Designing a minibinder for a Nonomuraea sigma factor

The target is a sigma-70 family RNA polymerase sigma factor from an unclassified Nonomuraea, possibly just one domain of it.

Target sequence: MPPSIPDPGHFMDALIDARAVKPLIDALPPRGKHTLLLRFSADRSQAEIAGELGISQMHVSRILRAVLTQIRQALTAQ

Starting binder sequence: MKNITLEEILENVARSLDEDAAKDLRDFIKKNKKLLDEIEEIAERGGELSEEELKLIRKFVKRFSKFLKKHIDDPDDQEMGFLGMIFFLYVVNN

The predicted pose of the binder on its target:
């Protein structure tokens, strides 16, 4: 039997299941989780995060985009 | 030691947006202050979420998602909003 195709374009519907988000955040690579925390809990700008982590601002932006991509894929792949 | 409220997470999103988008988000936060306070109490208790608590959280997530799609035109600003909501939900479940 072919696998079920996830319902495309329903990332936001999957996101309303708050229980699904915590394990996905906990499974992020440590740098991704740390960057998310610095940005939204500590209110650090991308420049400040870059300085703290010893990387470029462009790299911080890529980390945040990768976090969003990973969570979106996990929520829609079911 | 950092204690961040759910409203502060959303304000941190607003500070990263264009001026017009930030104004719209701050108006959204103001309109939903009571619901955010209710969800904040849920987050402070911790533990498993009841069905009633999940309904409140779903109500907010639906409103915020609709706001982002309808009122935020810049795709980078929308992405920041979604990241903020992901972190919001992480805090609620922690």
């Amino acid at each position: 039997m072919p696998p079920s195709i996830p319902d495309p374009g329903h990332f936001m519907d999957a996101l309303i299941d708050a229980r699904a988000v915590k394990p996905l955040i906990d499974a992020l690579p440590p740098r991704g989780k740390h960057t998310l925390l610095l940005r939204f809990s500590a209110d650090r700008s991308q420049a400040e995060i870059a300085g703290e982590l010893g990387i470029s601002q462009m790299h911080v932006s890529r980390i945040l985009r990768a976090v969003l991509t990973q969570i979106r894929q996990a929520l829609t792949a079911q | 030691m950092k204690n961040i409220t759910l409203e502060e997470i959303l304000e941190n999103v607003a500070r990263s947006l264009d001026e017009d988008a930030a104004k719209d988000l701050r108006d959204f936060i103001k309109k939903n202050k009571k619901l955010l306070d209710e969800i904040e109490e849920i987050a402070e208790r911790g533990g498993e979420l009841s069905e009633e608590e999940l309904k409140l959280i779903r109500k907010f997530v639906k409103r915020f998602s609709k706001f982002l799609k309808k009122h935020i035109d810049d795709p980078d600003d929308q992405e920041m909003g979604f990241l903020g909501m992901i972190f919001f939900l992480y805090v609620v479940n922690n």

Every structure and every effect on binding described here is a computer prediction, not a laboratory measurement.

Q: With the starting binder as the template, is V61L/L83E/F87Y worse at binding the target?

A: Yes, it is predicted to be far worse, with no reliable placement on the target. In the template, V61 touches the target's I16, L83 sits among its F40, L64, V67 and L68, and F87 covers its L36, L37, F40 and S41. Burying the charge of E83 is a plausible cost, though the edits cannot be separated.

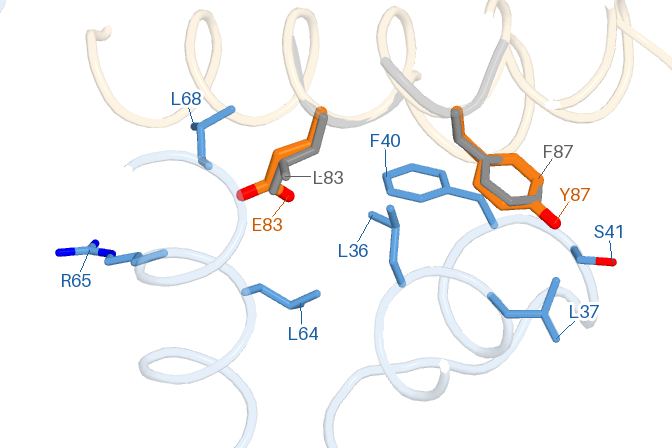
F87Y and L83E near the target's L36, F40, L64 and L68, with old side chains gray, new ones orange and target residues blue. In every panel, a dashed line is a polar contact in that particular model; some don't hold up in repeat predictions, and the text doesn't count them.

Q: How would you categorise R58S: affinity-enhancing, affinity-reducing or affinity-neutral?

A: Affinity-reducing, by prediction. The binder's R58, on helix 3, lies against the target's I16. Serine hardly reaches it, and the binder's V61 also loses I16, although its I86 gains the target's F11. Arginine's long stem probably serves as nonpolar cover here.

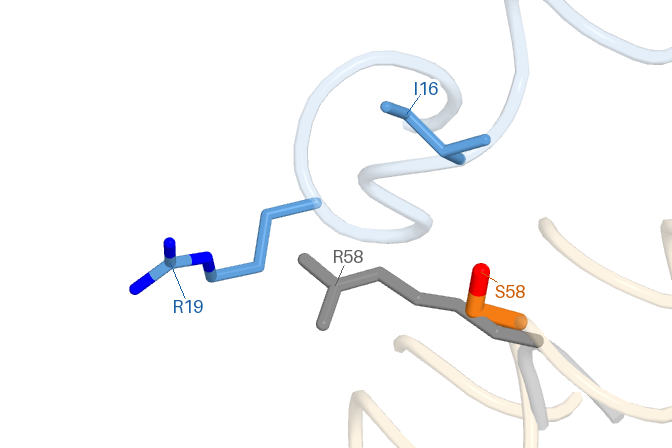
R58S beside the target's I16 and R19.

Q: Suppose someone swaps in I9L/R58W/Y90R. Is that an upgrade for binding?

A: No, the prediction is a large downgrade, and the complex becomes uncertain. The template's I9 grazes the target's F40 and R58 meets its I16, while Y90 rests on its K22 and I25 and hydrogen-bonds to D26. Trading that ring for a positive charge near K22 may hurt, but all the edits are suspects.

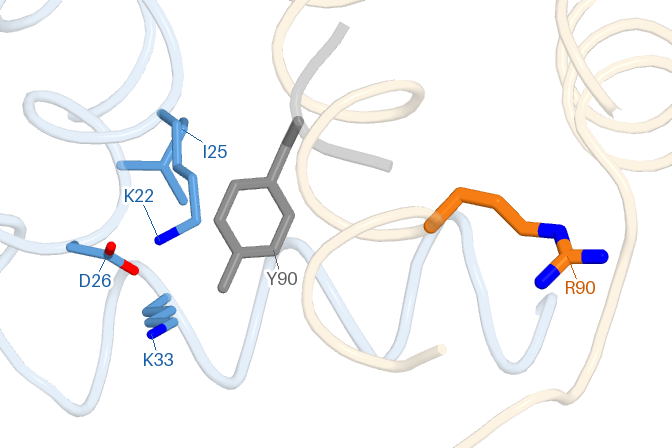
Y90R, laid onto the earlier design's pose, with the target's K22, I25, D26 and K33.

Q: Does V13I/L83I/I86M bind worse than the template?

A: Yes, far worse in the model, which cannot dock it convincingly. The template's V13 touches the target's F40, L83 fills the patch between F40 and L68, and I86 meets I25 and I71. All the replacements are hydrophobic, so shape may matter as much as greasiness.

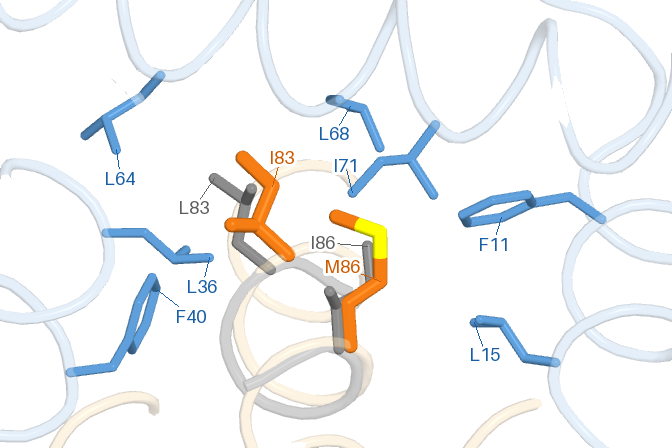
I86M and L83I among the target's F11, F40, L64, L68 and I71.

Q: Is I86T affinity-enhancing, affinity-reducing or affinity-neutral?

A: It is computed to be affinity-reducing. On helix 4, T86 keeps isoleucine's contacts with the target's I25 and I71, and the binder's F82 even gains L15 and I71. Lost contacts therefore do not explain it. A smaller side chain bearing a hydroxyl probably suits these oily surroundings less well.

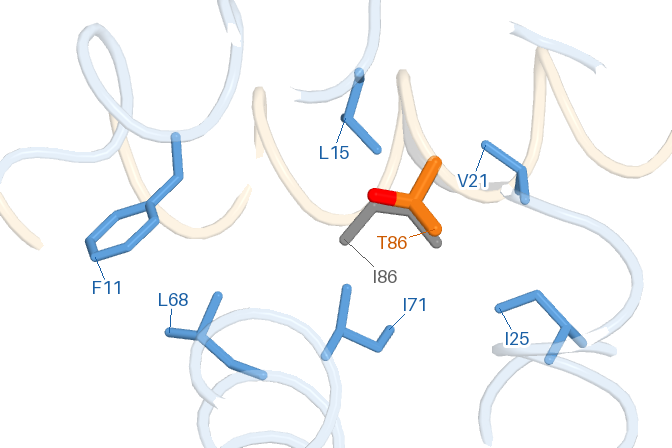
I86T with the target's L15, V21, I25 and I71.

Q: Would swapping in F87S be an upgrade?

A: No, a predicted downgrade. The binder's F87 spans the target's L36, L37, F40 and S41, whereas serine reaches only F40. Nearby contacts shuffle, and the binder's N12 loses its backbone hydrogen bond to the target's R39. The broad ring seems to cover a surface that serine leaves bare.

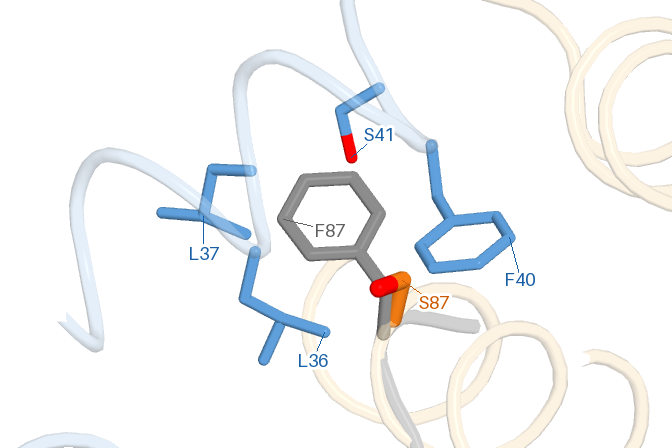
F87S against the target's L36, L37, F40 and S41.

Q: Is N12Y/L54V/F82A a worse binder than the template?

A: Yes, it is expected to be far worse, and no trustworthy complex emerges. The template's N12 hydrogen-bonds to the target's R39 and the backbone of F40, L54 touches its R19, and F82 its M12. Tyrosine may crowd a polar site while the smaller residues leave gaps, but no edit can be singled out.

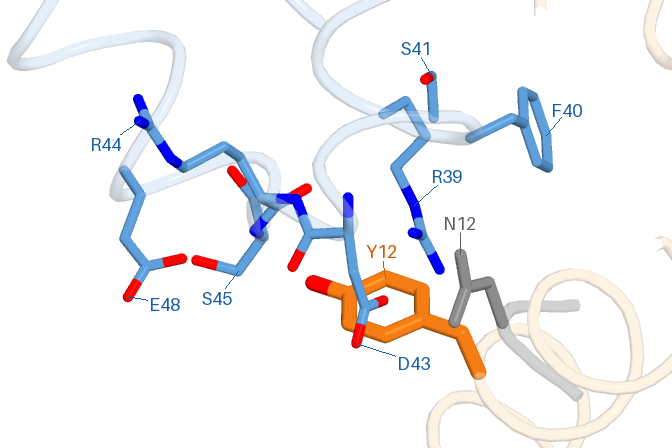
N12Y, laid onto the earlier design's pose, near the target's R39, F40, S41 and D43.

Q: Where does F87Q/L89Y/N93R belong: enhancing, reducing or neutral?

A: Strongly affinity-reducing in the prediction, with its position unresolved. The edits remove the binder's F87 ring, enlarge L89 where it meets the target's L15 and V21, and replace N93, which hydrogen-bonds to the backbone of the target's A18. The result agrees with F87S, though the other edits may contribute.

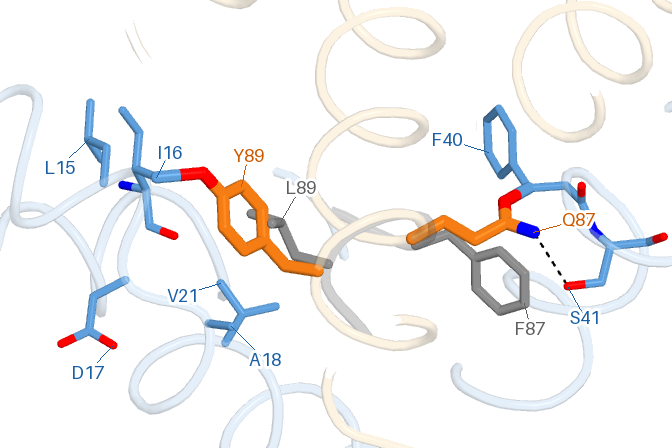
F87Q and L89Y with the target's L15, A18, V21, F40 and S41.

Q: Suppose N12D goes in. Is that an upgrade?

A: No, a large computed downgrade. On helix 1, N12 lies against the target's D43 and hydrogen-bonds to R39 and F40. Aspartate is about the same size, but loses those bonds and sets a negative charge beside D43. Repulsion is the likely cause.

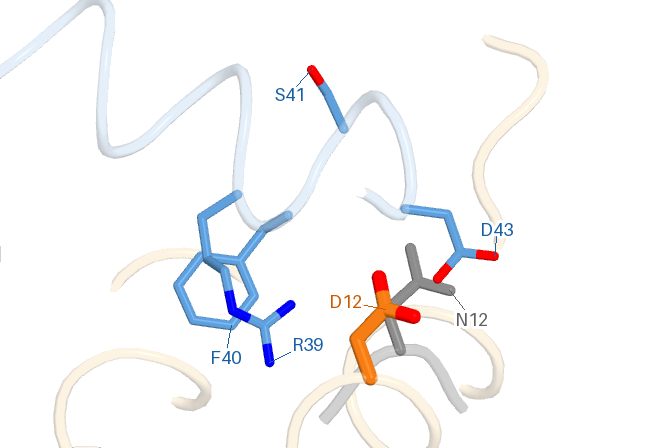
N12D near the target's R39, F40 and D43.

Q: Is N12S worse at binding than the template?

A: No, it is predicted to be better. S12 keeps the backbone hydrogen bond to the target's R39, gives up the one to F40, and adds bonds to R39 and D43. The binder's M80 also gains R39, while V13 and V61 lose contacts. A small neutral hydroxyl, able to donate and accept hydrogen bonds, appears to suit these oppositely charged neighbours. This design becomes the template.

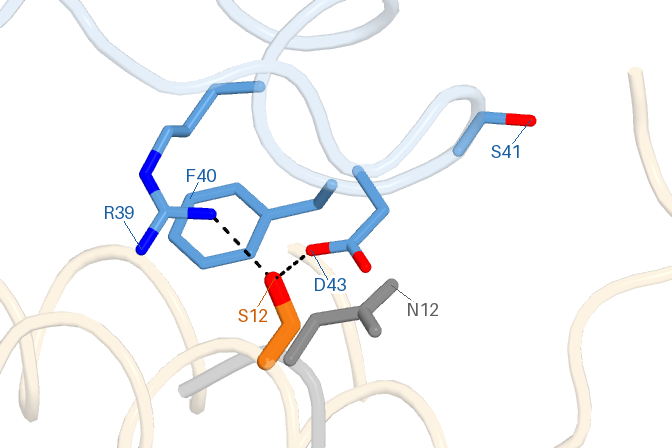
N12S near the target's R39, F40 and D43.

Q: How would you classify the effect of F82M on affinity?

A: Affinity-neutral in the model, so the template keeps F82. Both side chains touch the target's P8, F11, M12 and L68. The binder's V13 regains the target's F40 as M80 loses R39. Flexible methionine apparently covers this patch about as well as a ring does.

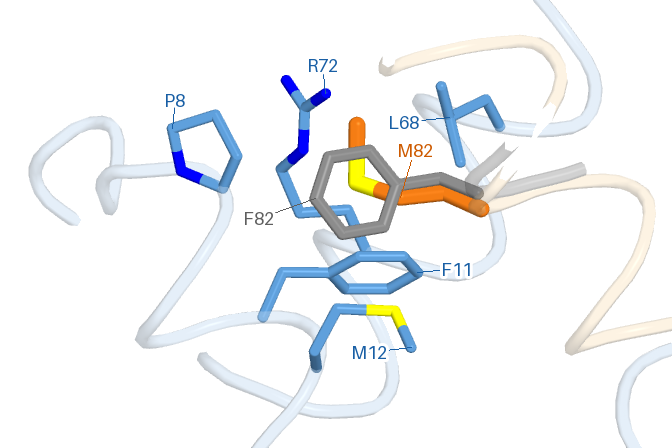
F82M among the target's P8, F11, M12 and L68.

Q: Would I4A/Q78N/F87L make an upgrade?

A: No, a large predicted downgrade, without a dependable binding position. The template's I4 only brushes the target's F40 and S41, and Q78 its I5, whereas F87 lies broadly across L36, L37, F40 and S41. Losing the ring is the likeliest cause, though leucine is not tested alone.

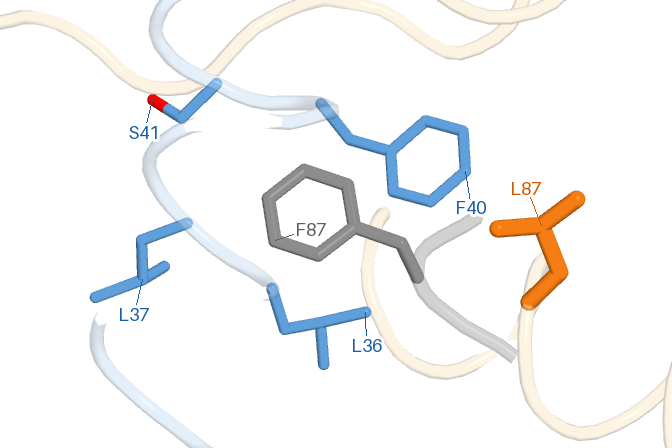
F87L, laid onto the earlier design's pose, with the target's L36, L37, F40 and S41.

Q: Does I4V/M85L/I86L bind worse than the template?

A: No, it is modelled as better, and all its edits join N12S in the new template. The binder's V4 brushes the target's F40 and S41 as before, and L85 just reaches L15, where M85 has no lasting contact. L86 keeps the target's I71 and exchanges F11 and I25 for V21, while the binder's L54 regains R19. A better hydrophobic fit is plausible, but the credit belongs to the set.

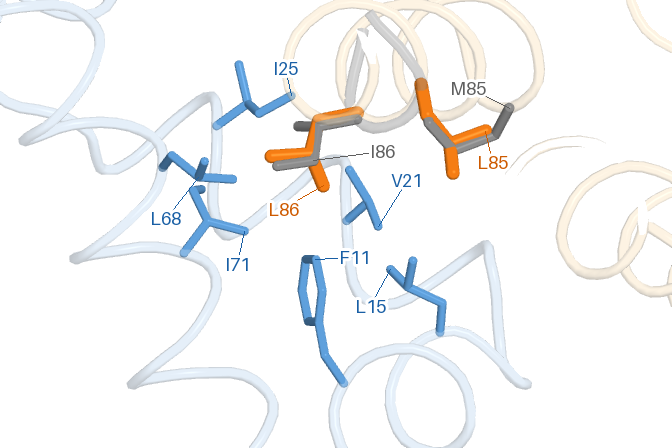
I86L and M85L with the target's F11, L15, V21, I25 and I71.

Q: Is E52D enhancing, reducing or neutral for affinity?

A: Affinity-neutral by prediction, and it is not kept. Neither side chain at this helix 3 position stays in touch with the target, and the charge is unchanged. A hydrogen bond appears between the binder's Y90 and the target's K33, without evident benefit.

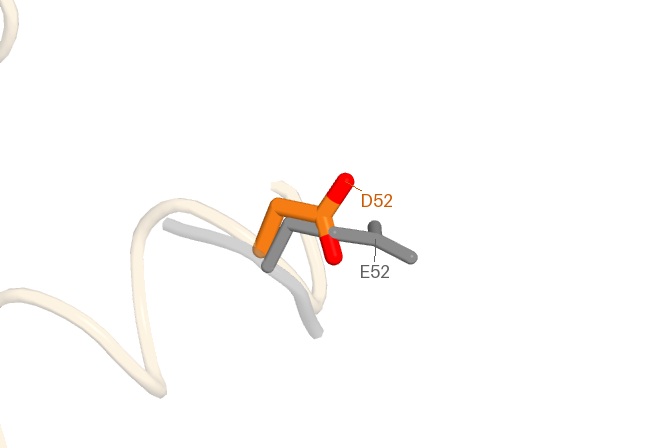
E52D, with no target residue close enough to be drawn.

Q: Suppose someone swaps in L83F. Is that an upgrade?

A: No, the computed result is a large downgrade. The binder's F83 keeps leucine's contacts with the target's F40, L64, V67 and L68 and adds L36, while M80 loses R39. The contacts alone hardly explain so large a drop. The site may fit leucine's shape closely, consistent with the earlier designs carrying E83 or I83.

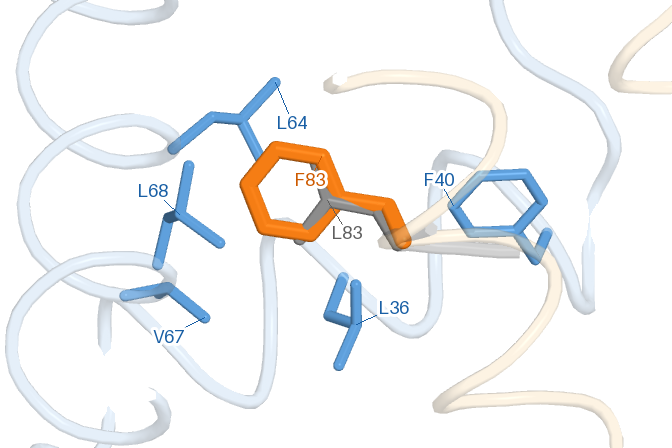
L83F among the target's L36, F40, L64, V67 and L68.

Q: Is K31E worse at binding than the template?

A: No, it is predicted to be equivalent, and the template stays. Neither lysine nor glutamate at this helix 2 position makes lasting contact with the target, which probably explains why even a charge reversal is tolerated.

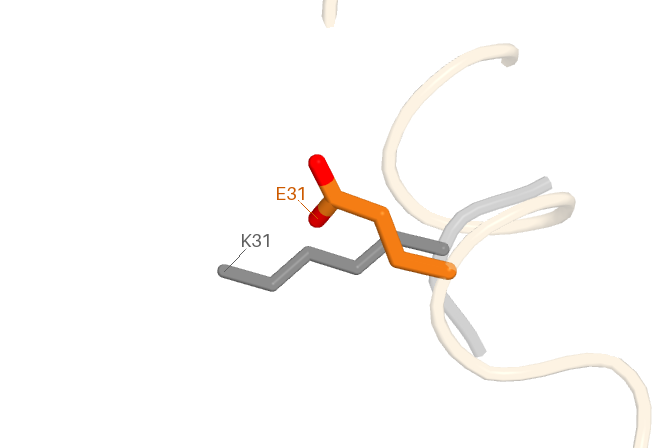
K31E, with no target residue near enough to show.

Q: Which category fits I9E: enhancing, reducing or neutral?

A: Strongly affinity-reducing in the model, which finds no credible placement. The binder's I9 only grazes the target's F40, too little to explain the loss. It may help hold helix 1 against the rest of the binder, a job ill suited to a charge. The design containing I9L also fares badly, though with other edits present.

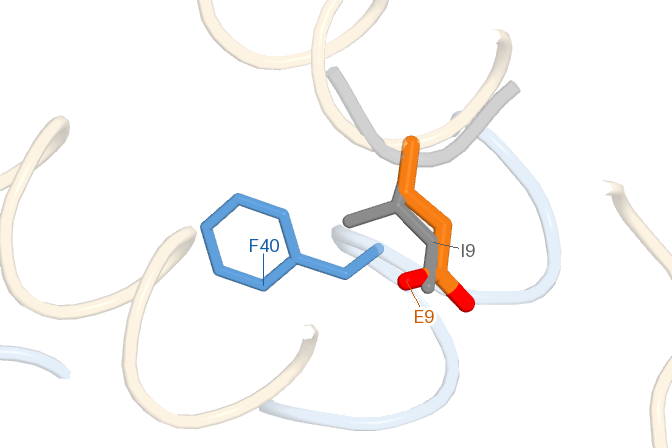
I9E beside the target's F40.

Q: Would M1L/G84F/L85F be an upgrade?

A: No, a large predicted downgrade, with the docking left uncertain. The template's M1, G84 and L85 lightly touch the target's S41, F40 and L15, respectively. A ring may find no room where glycine sits, but the edits are not tested separately.

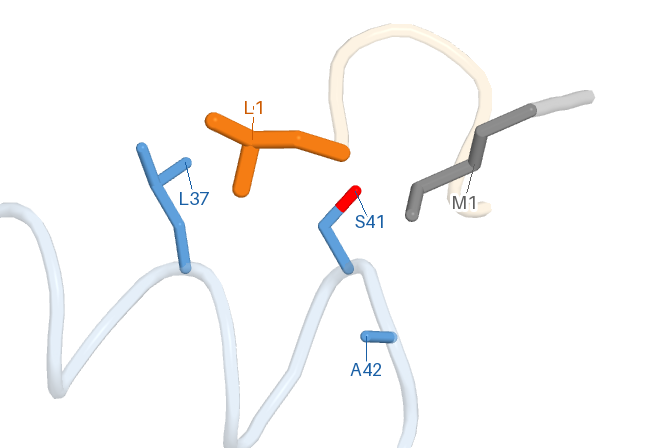
M1L, laid onto the earlier design's pose, near the target's L37, S41 and A42.

The best design overall carries I4V/N12S/M85L/I86L. It is predicted to bind far better than the starting binder, with a confidently modelled interface.

Final binder sequence: MKNVTLEEILESVARSLDEDAAKDLRDFIKKNKKLLDEIEEIAERGGELSEEELKLIRKFVKRFSKFLKKHIDDPDDQEMGFLGLLFFLYVVNN

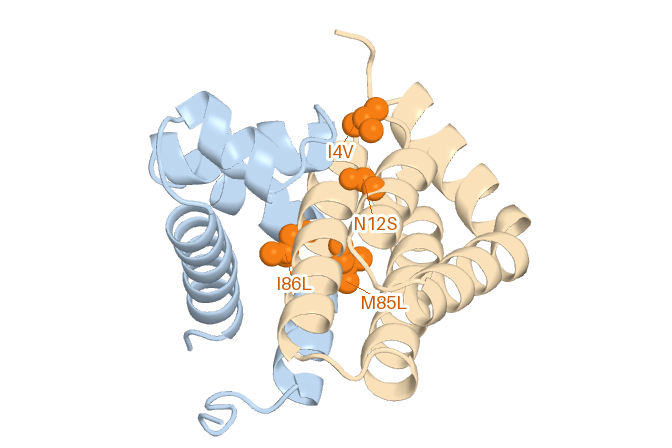
The whole final complex, with the target pale blue, the binder pale orange and side chains that differ from the start as orange spheres.

What does this target want? The predictions favor a closely fitted hydrophobic face on the binder's helix 4. That means leucine at 83 against the target's F40, L64, V67 and L68, phenylalanine at 87 across its L36 to S41 surface, and a sizeable nonpolar residue at 86 near its I71, with leucine favored in company with V4 and L85. Position 82 accepts phenylalanine or methionine.

Around that face, the predictions favor serine at binder position 12, bonding to the target's R39 and D43, and arginine over serine at 58, against its I16. The best design also keeps salt bridges from binder R15 to target D43 and from binder D76 and E79 to target R65, along with hydrogen bonds from binder Y90 to target D26 and binder N93 to the target's A18 backbone, though none is tested alone.

The predictions argue against a negative charge at binder position 9 or 12, phenylalanine at 83, and small polar residues at 86 or 87. The edits tried at 31 and 52, away from the interface, make little predicted difference.